# Editing a nanobody against elongation factor 1-beta

The target was elongation factor 1-beta from Candidatus Lokiarchaeota: MTENKPKKKKGPKTLLGVFEIIPDDMEGLDELMEKIIKPTVEKADGIVETYRVQDIAFGAKKIIARIILKERDGGTQPLEDALMGLEEVQRAECSMVSIIS

The starting nanobody, numbered sequentially along its chain: QVQLQESGGGLVQAGGSLRLSCAASGSITRPIVMGWYRQAPGKQRELVAAITRKGSAEYANSVKGRFTISRDNAANTVYLQMNSLKPEDTAVYYCNVYASVGGRRPGEYWGQGTQVTVSS

Co-folded model of the target and the binder:
Amino acid sequence: MTENKPKKKKGPKTLLGVFEIIPDDMEGLDELMEKIIKPTVEKADGIVETYRVQDIAFGAKKIIARIILKERDGGTQPLEDALMGLEEVQRAECSMVSIIS
Amino acid sequence: QVQLQESGGGLVQAGGSLRLSCAASGSITRPIVMGWYRQAPGKQRELVAAITRKGSAEYANSVKGRFTISRDNAANTVYLQMNSLKPEDTAVYYCNVYASVGGRRPGEYWGQGTQVTVSS
């Protein structure tokens, strides 16, 4: 027998989403992340696990953020929409989703 | 299909000015970043300036204070006002846009280029 099985897990499954975010301003991205993006993610009951900045072309940059979310109706789309609604964000999309629990 | 139409290049004396423009058309309906690169003979293509939809601009150090990038979002057009031109600004100037086409992931698109020649 495998290790004793715990009782049924509480709550929904945990997702890991890889979000690609193109900011409006190509400077001050750490401040954007801390003051604008992370709070927006937290209001959606998510956590930014890590992020990095990637050059994409001609001085344009994007943020690649790994975001942990509880499973929910619409998957990652509600958070994508919330990020797209920010004045400081030109575009946001989730490029990959994994179930991690 | 994507179409980028550059105009405004030409021959100008050192100290003079030129205004470049580039209109994006076809399937590009909402460019994310628009900008200008240049390439002089025997040199690598370099960024000159880029501007976001909301107007945040970035410039190469060699052109700061002399060049101004702007855009008209309703016309999907980007402009480069080039003042105090120097012979070292001589190059082919390329319009470049970062945009979604047909609702897909953003990609990079280039114009055919317009020649700018600055004589001493």

None of these binders was made or tested, and every structure and outcome is a computed prediction.

## The CDR loops

The first trial, I32L/R105K, left predicted affinity essentially unchanged. Both swaps were conservative, keeping a hydrophobic side chain in CDR1 and a positive charge in CDR3. Neither this variant nor the starting design could be placed reliably on the target, and the edits were dropped.

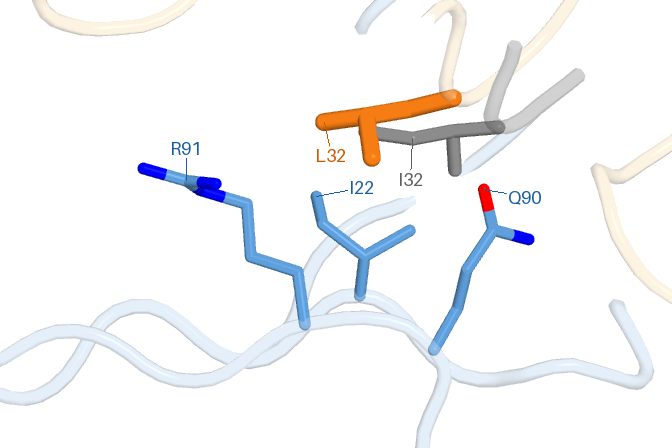
I32L near target Ile22, Gln90 and Arg91, with the old side chain in gray, the new one in orange and the target's residues in blue. Here and below, any dashes link polar atoms that lie close in one sampled model; only those that persist from model to model count as bonds in the text.

S56G/E108G was predicted to bind about as well as the start. It removed a hydroxyl from CDR2 and a negative charge from CDR3, but the binding mode remained uncertain, so the starting design stayed.

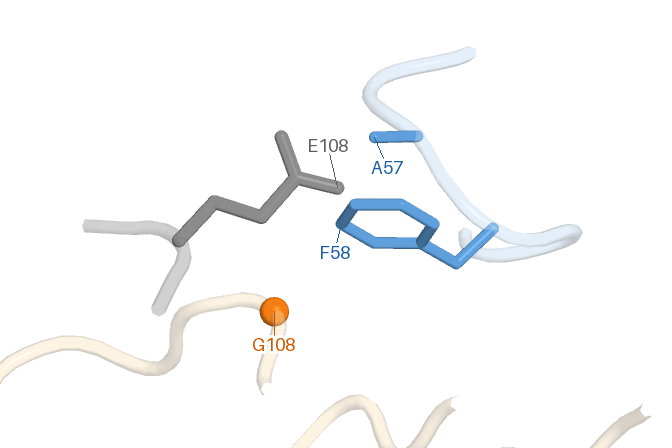
E108G beside target Ala57 and Phe58.

R104G/E108F was predicted to improve binding. The nanobody now had a credible position, with its Phe108 lying against the target's Ile56, Ala57, Phe58 and Ala60, while its Gly104 only grazed target Arg91. An aromatic ring suits that hydrophobic patch far more naturally than a carboxylate, although removing the binder's Arg104 may also have helped. Both edits were carried forward.

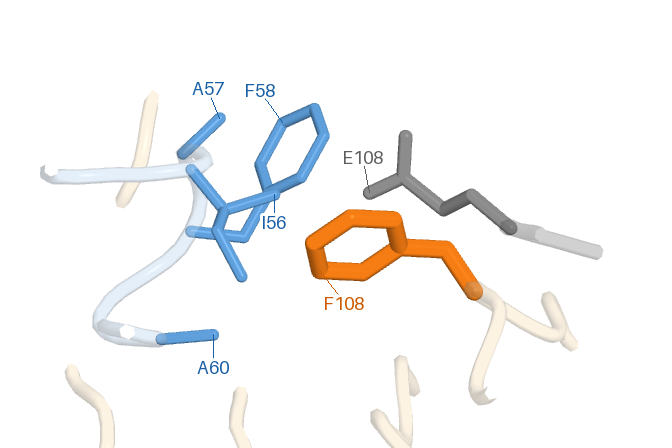
E108F with target Ile56, Ala57, Phe58 and Ala60.

## The acidic loop and neighboring strands

With K54Y/R105Q, predicted affinity decreased from that of the best design so far. The binder's Arg105 had formed salt bridges with target Glu20 and Glu93, despite a like charge nearby at target Lys62. Neutral glutamine merely brushed the target's Arg91 and Glu93. In CDR2, tyrosine traded Lys54's packing and backbone hydrogen bond with target Asp25 for packing and a hydrogen bond with Asp24. Losing the charge pairing was a likely cost.

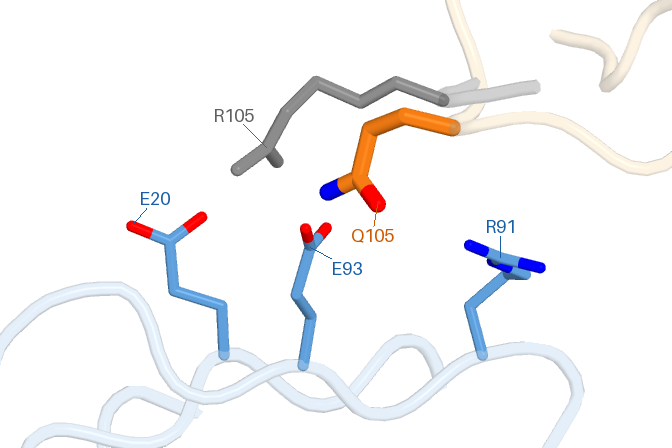
R105Q among target Glu20, Arg91 and Glu93.

I32Y/T52R was expected to be a weaker binder. The nanobody's Ile32 had rested against target Met26 and Gln90, and its Thr52 had touched Met26 and hydrogen-bonded to Asp25. The variant had no dependable placement, perhaps because one or both larger side chains crowded this close-fitting region.

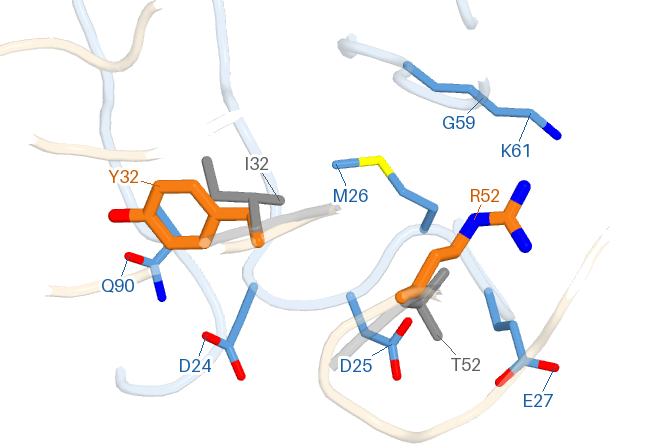
I32Y/T52R laid onto the earlier design's pose, near target Asp24, Asp25, Met26, Glu27 and Gln90.

R53V/G103I was predicted to destabilize the complex. In CDR2, Arg53 had lain along target Asp24 and formed a salt bridge with it, which valine cannot do. In CDR3, the backbone of Gly103 had hydrogen-bonded to target Arg91, and a branched isoleucine may have restricted that loop's shape. The model no longer settled on a binding mode.

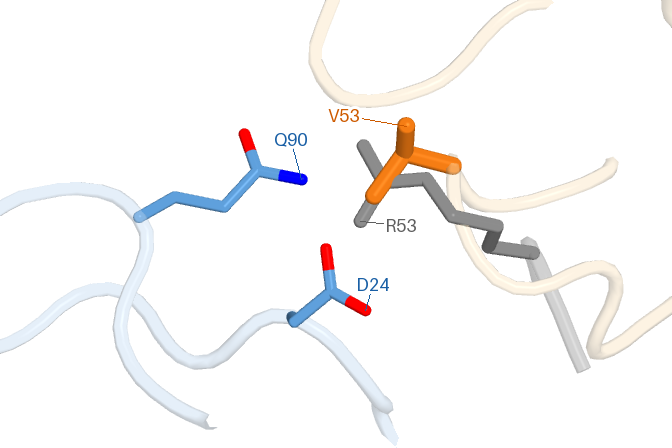
R53V near target Asp24 and Gln90.

V33I/G104S made no appreciable difference to predicted affinity. The binder's Ile33 met the same target residues as valine had, Met26, Gly59 and Ala60, and its Ser104 stayed as marginal to target Arg91 as glycine. Elsewhere, binder Tyr98 shifted from target Ile56 to Ile22, and binder Thr52 left Met26. These modest enlargements seemed tolerated, but were not kept.

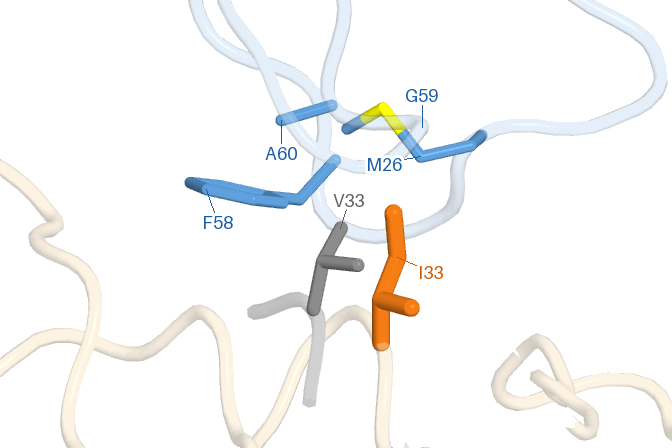
V33I with target Met26, Phe58, Gly59 and Ala60.

Y98W/G104R was predicted to impair binding. The binder's Tyr98 had sat against target Ile56 and Ala60, where tryptophan's larger ring may not have fitted. Restoring Arg104 also put a positive charge at a position bordering the target's Arg91. Either could explain why the variant lacked a trustworthy placement.

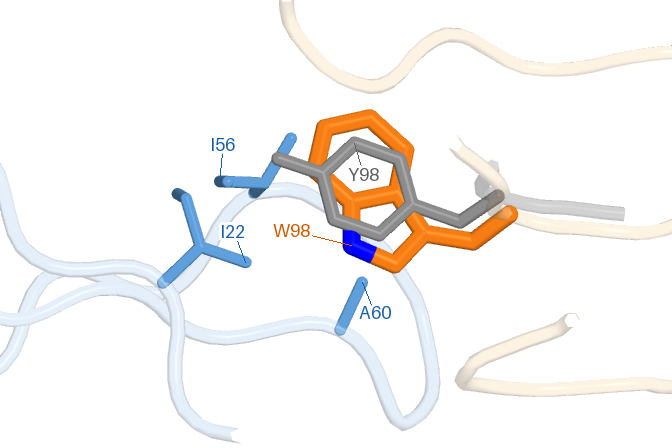
Y98W near target Ile22, Ile56 and Ala60.

For K54S/S56G, predicted affinity increased. The binder's Ser54 kept the backbone hydrogen bond to target Asp25 and added one through its hydroxyl, a good short-range partner for a carboxylate. Gly56 gave up serine's hydrogen bond and packing with target Glu27, but the binder's Thr52 took over both, and its Arg53 gained contact with Asp25. Smaller side chains may have let CDR2 settle against this acidic loop. In CDR3, Tyr98 left target Ile56 and Arg105 was no longer close to target Lys62. This became the best design so far.

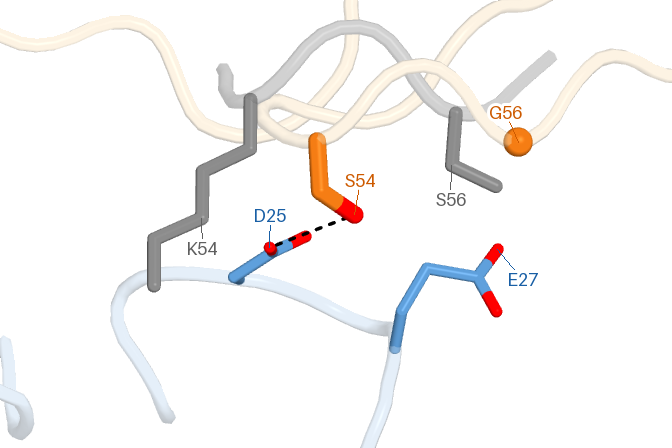
K54S/S56G beside target Asp25 and Glu27.

## The Phe58 patch and the loop around Asp24

Y98F/F108E was predicted to weaken binding. The binder's Phe98 retained tyrosine's contacts with target Ile22 and Ala60 and added Ile56, while its Val33 gained target Gly59. Glu108, however, only skimmed target Ala57, where phenylalanine had covered Ile56, Ala57, Phe58 and Ala60. Replacing that ring with a charge was the more plausible cause.

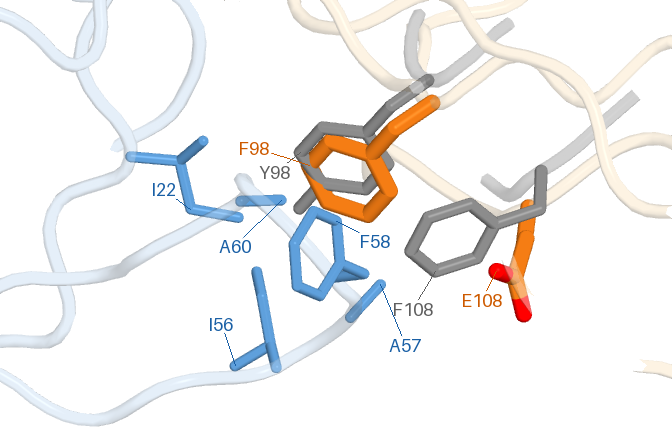
Y98F/F108E with target Ile22, Ile56, Ala57, Phe58 and Ala60.

R30L/R53H was expected to be a much weaker binder. Both of these binder arginines had formed salt bridges with target Asp24. Arg53 had also hydrogen-bonded to Asp24's backbone and leaned on Asp24 and Asp25, while Arg30's backbone had bonded to target Gln90. Leucine is uncharged, and histidine is shorter than arginine and mostly neutral, so stripping the positive charge from around Asp24 probably explains why no reliable arrangement remained.

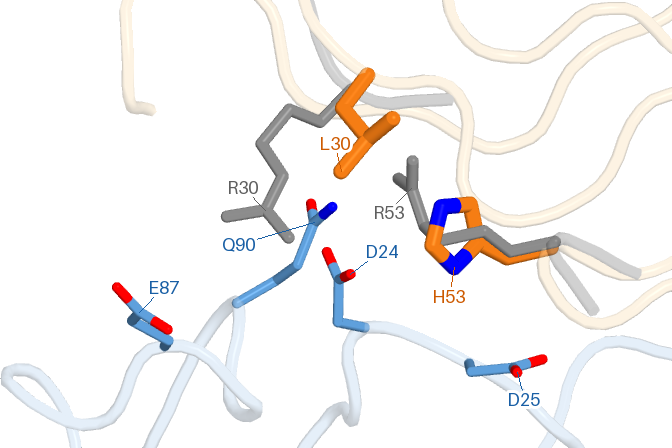
R30L/R53H laid onto the earlier design's pose, near target Asp24, Asp25, Glu87 and Gln90.

Predicted affinity fell sharply with G35S/S54Y. The binder's Gly35 had been just within reach of target Phe58, and its Ser54 had held target Asp25 through backbone and side chain. The variant could not be positioned with confidence. Tyrosine may have been too long to replace serine's bond, and even a small side chain at 35 may have crowded Phe58. Tyr54 had retained an interface in an earlier design, so bulk there may not be the whole explanation.

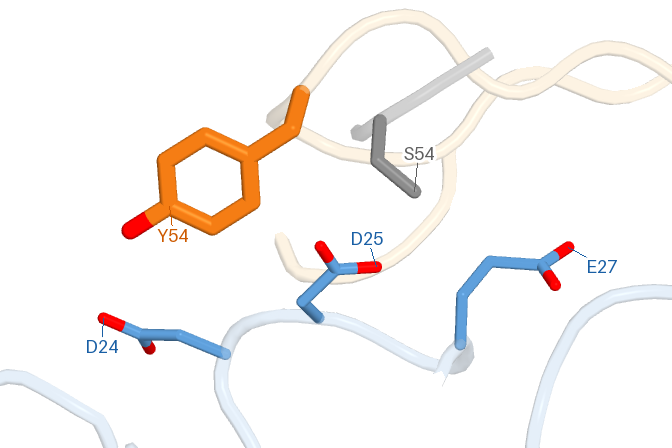
S54Y near target Asp24, Asp25 and Glu27.

N96A/F108H was predicted to destabilize the complex. The binder's Ala96 still touched target Phe58, as asparagine had. Its His108 also reached Phe58, but lost phenylalanine's contacts with Ile56, Ala57 and Ala60, suggesting that a smaller, more polar ring covered the patch poorly. Binder Thr52 also lost its hydrogen bond to target Glu27, and binder Tyr98 its contact with Ile22.

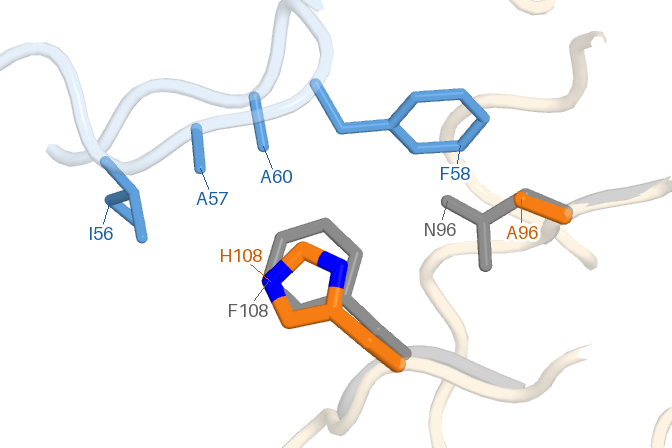
N96A/F108H with target Ile56, Ala57, Phe58 and Ala60.

## Gln90 and its surroundings

I32N/V33I was expected to be a stronger binder. Where the nanobody's Ile32 had simply rested on target Met26 and Gln90, Asn32 hydrogen-bonded to Gln90 and the backbone of Pro23. Its Ile33 met target Gly59 and Ala60, in place of valine's Phe58 and Ala60. The binder's Arg30 and Pro106 gained packing with Gln90, and its Tyr98 with Met26, while its Leu47 and Ala50 left Phe58 and its Thr52 lost the bond to Glu27.

V33I had made little difference alongside G104S, which points to the asparagine's amide as the likelier contributor, though neither edit was tried alone. Both were carried forward.

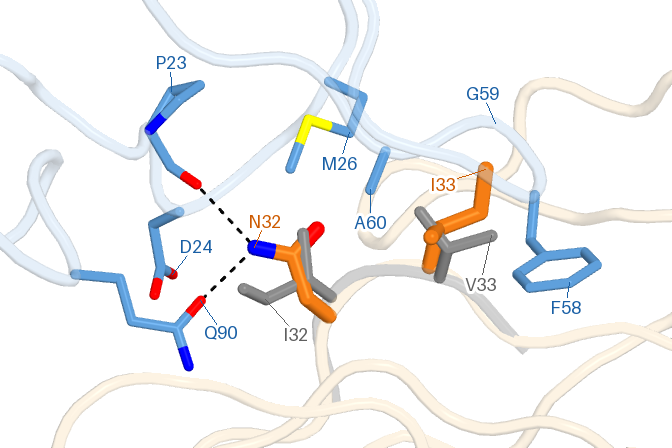
I32N/V33I with target Pro23, Met26, Phe58, Gly59, Ala60 and Gln90.

R105L/F108A was predicted to impair binding severely. The binder's Leu105 lay against target Arg91 but could not replace arginine's salt bridge to Glu93. Its Ala108 kept only Phe58 of the hydrophobic patch. Although binder Asn32 gained contact with target Met26, the binder's Arg30, Ile33 and Tyr98 lost packing with Gln90, Ala60 and Met26, respectively. Removing a charged anchor and a hydrophobic one together appeared to loosen the wider interface.

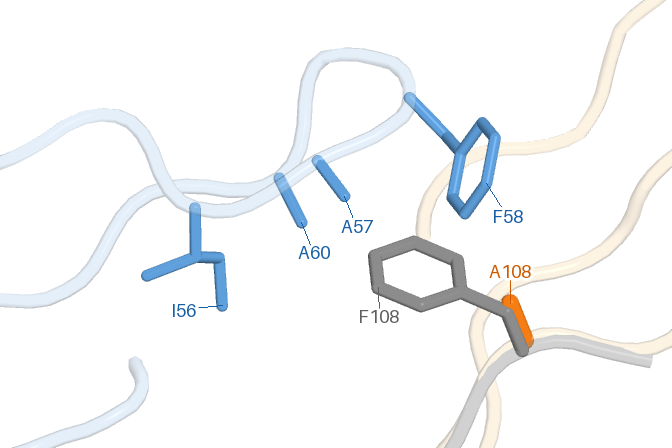
F108A with target Ile56, Ala57, Phe58 and Ala60.

N32R/S100V brought a large decrease in predicted affinity. The binder's Asn32 and Ser100 had both hydrogen-bonded to target Gln90, with Asn32 also reaching Pro23's backbone. Valine has no hydroxyl to offer, and arginine was probably too long for asparagine's place. No convincing binding mode emerged.

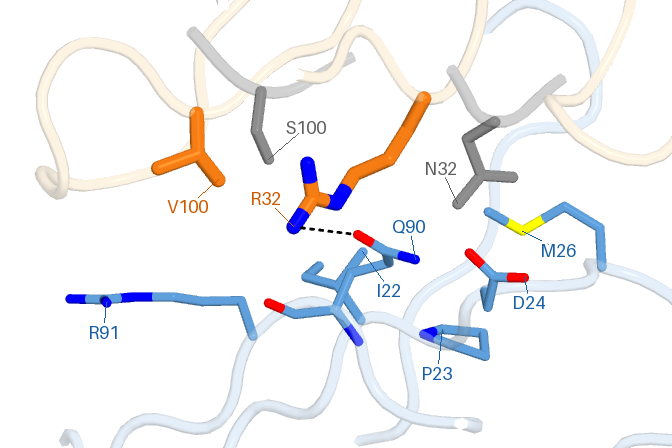
N32R/S100V near target Ile22, Pro23, Asp24, Met26, Gln90 and Arg91.

N32I/S54G was expected to be a far weaker binder. The nanobody's Ile32 touched target Gln90 but lacked asparagine's hydrogen bonds to it and Pro23, and its Gly54 hardly reached target Asp25, which serine had held. Binder Tyr98 also lost contact with Met26, and binder Pro106 with Gln90. The result suggested that these short polar side chains mattered, without separating their contributions.

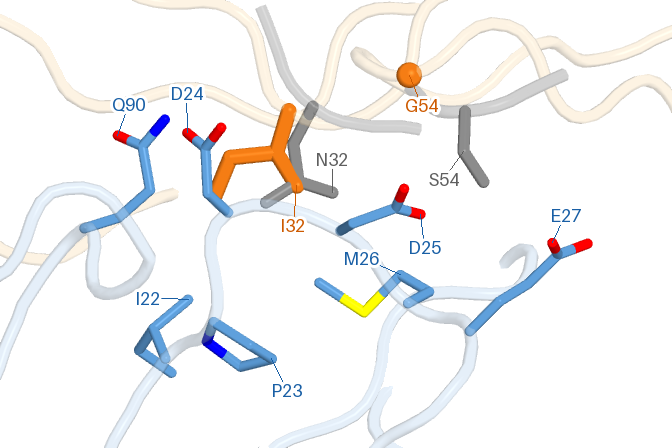
N32I/S54G near target Pro23, Asp24, Asp25, Met26 and Gln90.

## The whole interface

The best design overall combined R104G/E108F, K54S/S56G and I32N/V33I: QVQLQESGGGLVQAGGSLRLSCAASGSITRPNIMGWYRQAPGKQRELVAAITRSGGAEYANSVKGRFTISRDNAANTVYLQMNSLKPEDTAVYYCNVYASVGGGRPGFYWGQGTQVTVSS

It was predicted to bind far better than the start, with moderate confidence in the modelled interface.

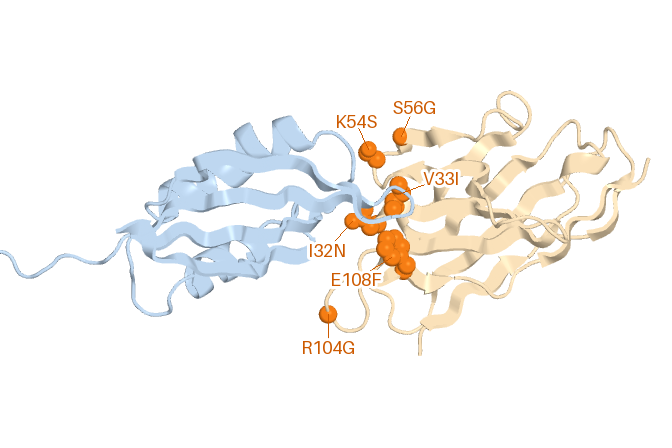
The final complex, with the target in pale blue, the binder in pale orange and side chains that differ from the start as orange spheres.

The predictions favor a large hydrophobic ring at binder position 108, covering the target's Ile56, Ala57, Phe58 and Ala60. The framework's Tyr37 and Trp110 flanked Phe58, while binder Ile33 met Gly59 and Ala60. The binder's Tyr98 spanned Ile22, Met26 and Ala60, and its Pro106 lay against Ile22, Gln90 and Arg91.

Around that core, they favor arginines at binder positions 30 and 53 for target Asp24, and at 105 for Glu93. Short polar side chains suit the close hydrogen bonds: binder Ser54 to target Asp25, Asn32 to Pro23 and Gln90, and Ser100 to Gln90. The binder's Thr52 rested against Glu27, and glycines were accommodated at 56 and 104.

The changes to avoid, according to these predictions, are small or polar replacements for the binder's Phe108, loss of those arginines or hydrogen-bonding groups, and bulky residues at binder positions 32, 52 and 54. Because the edits came in pairs, each single-position preference remains an inference.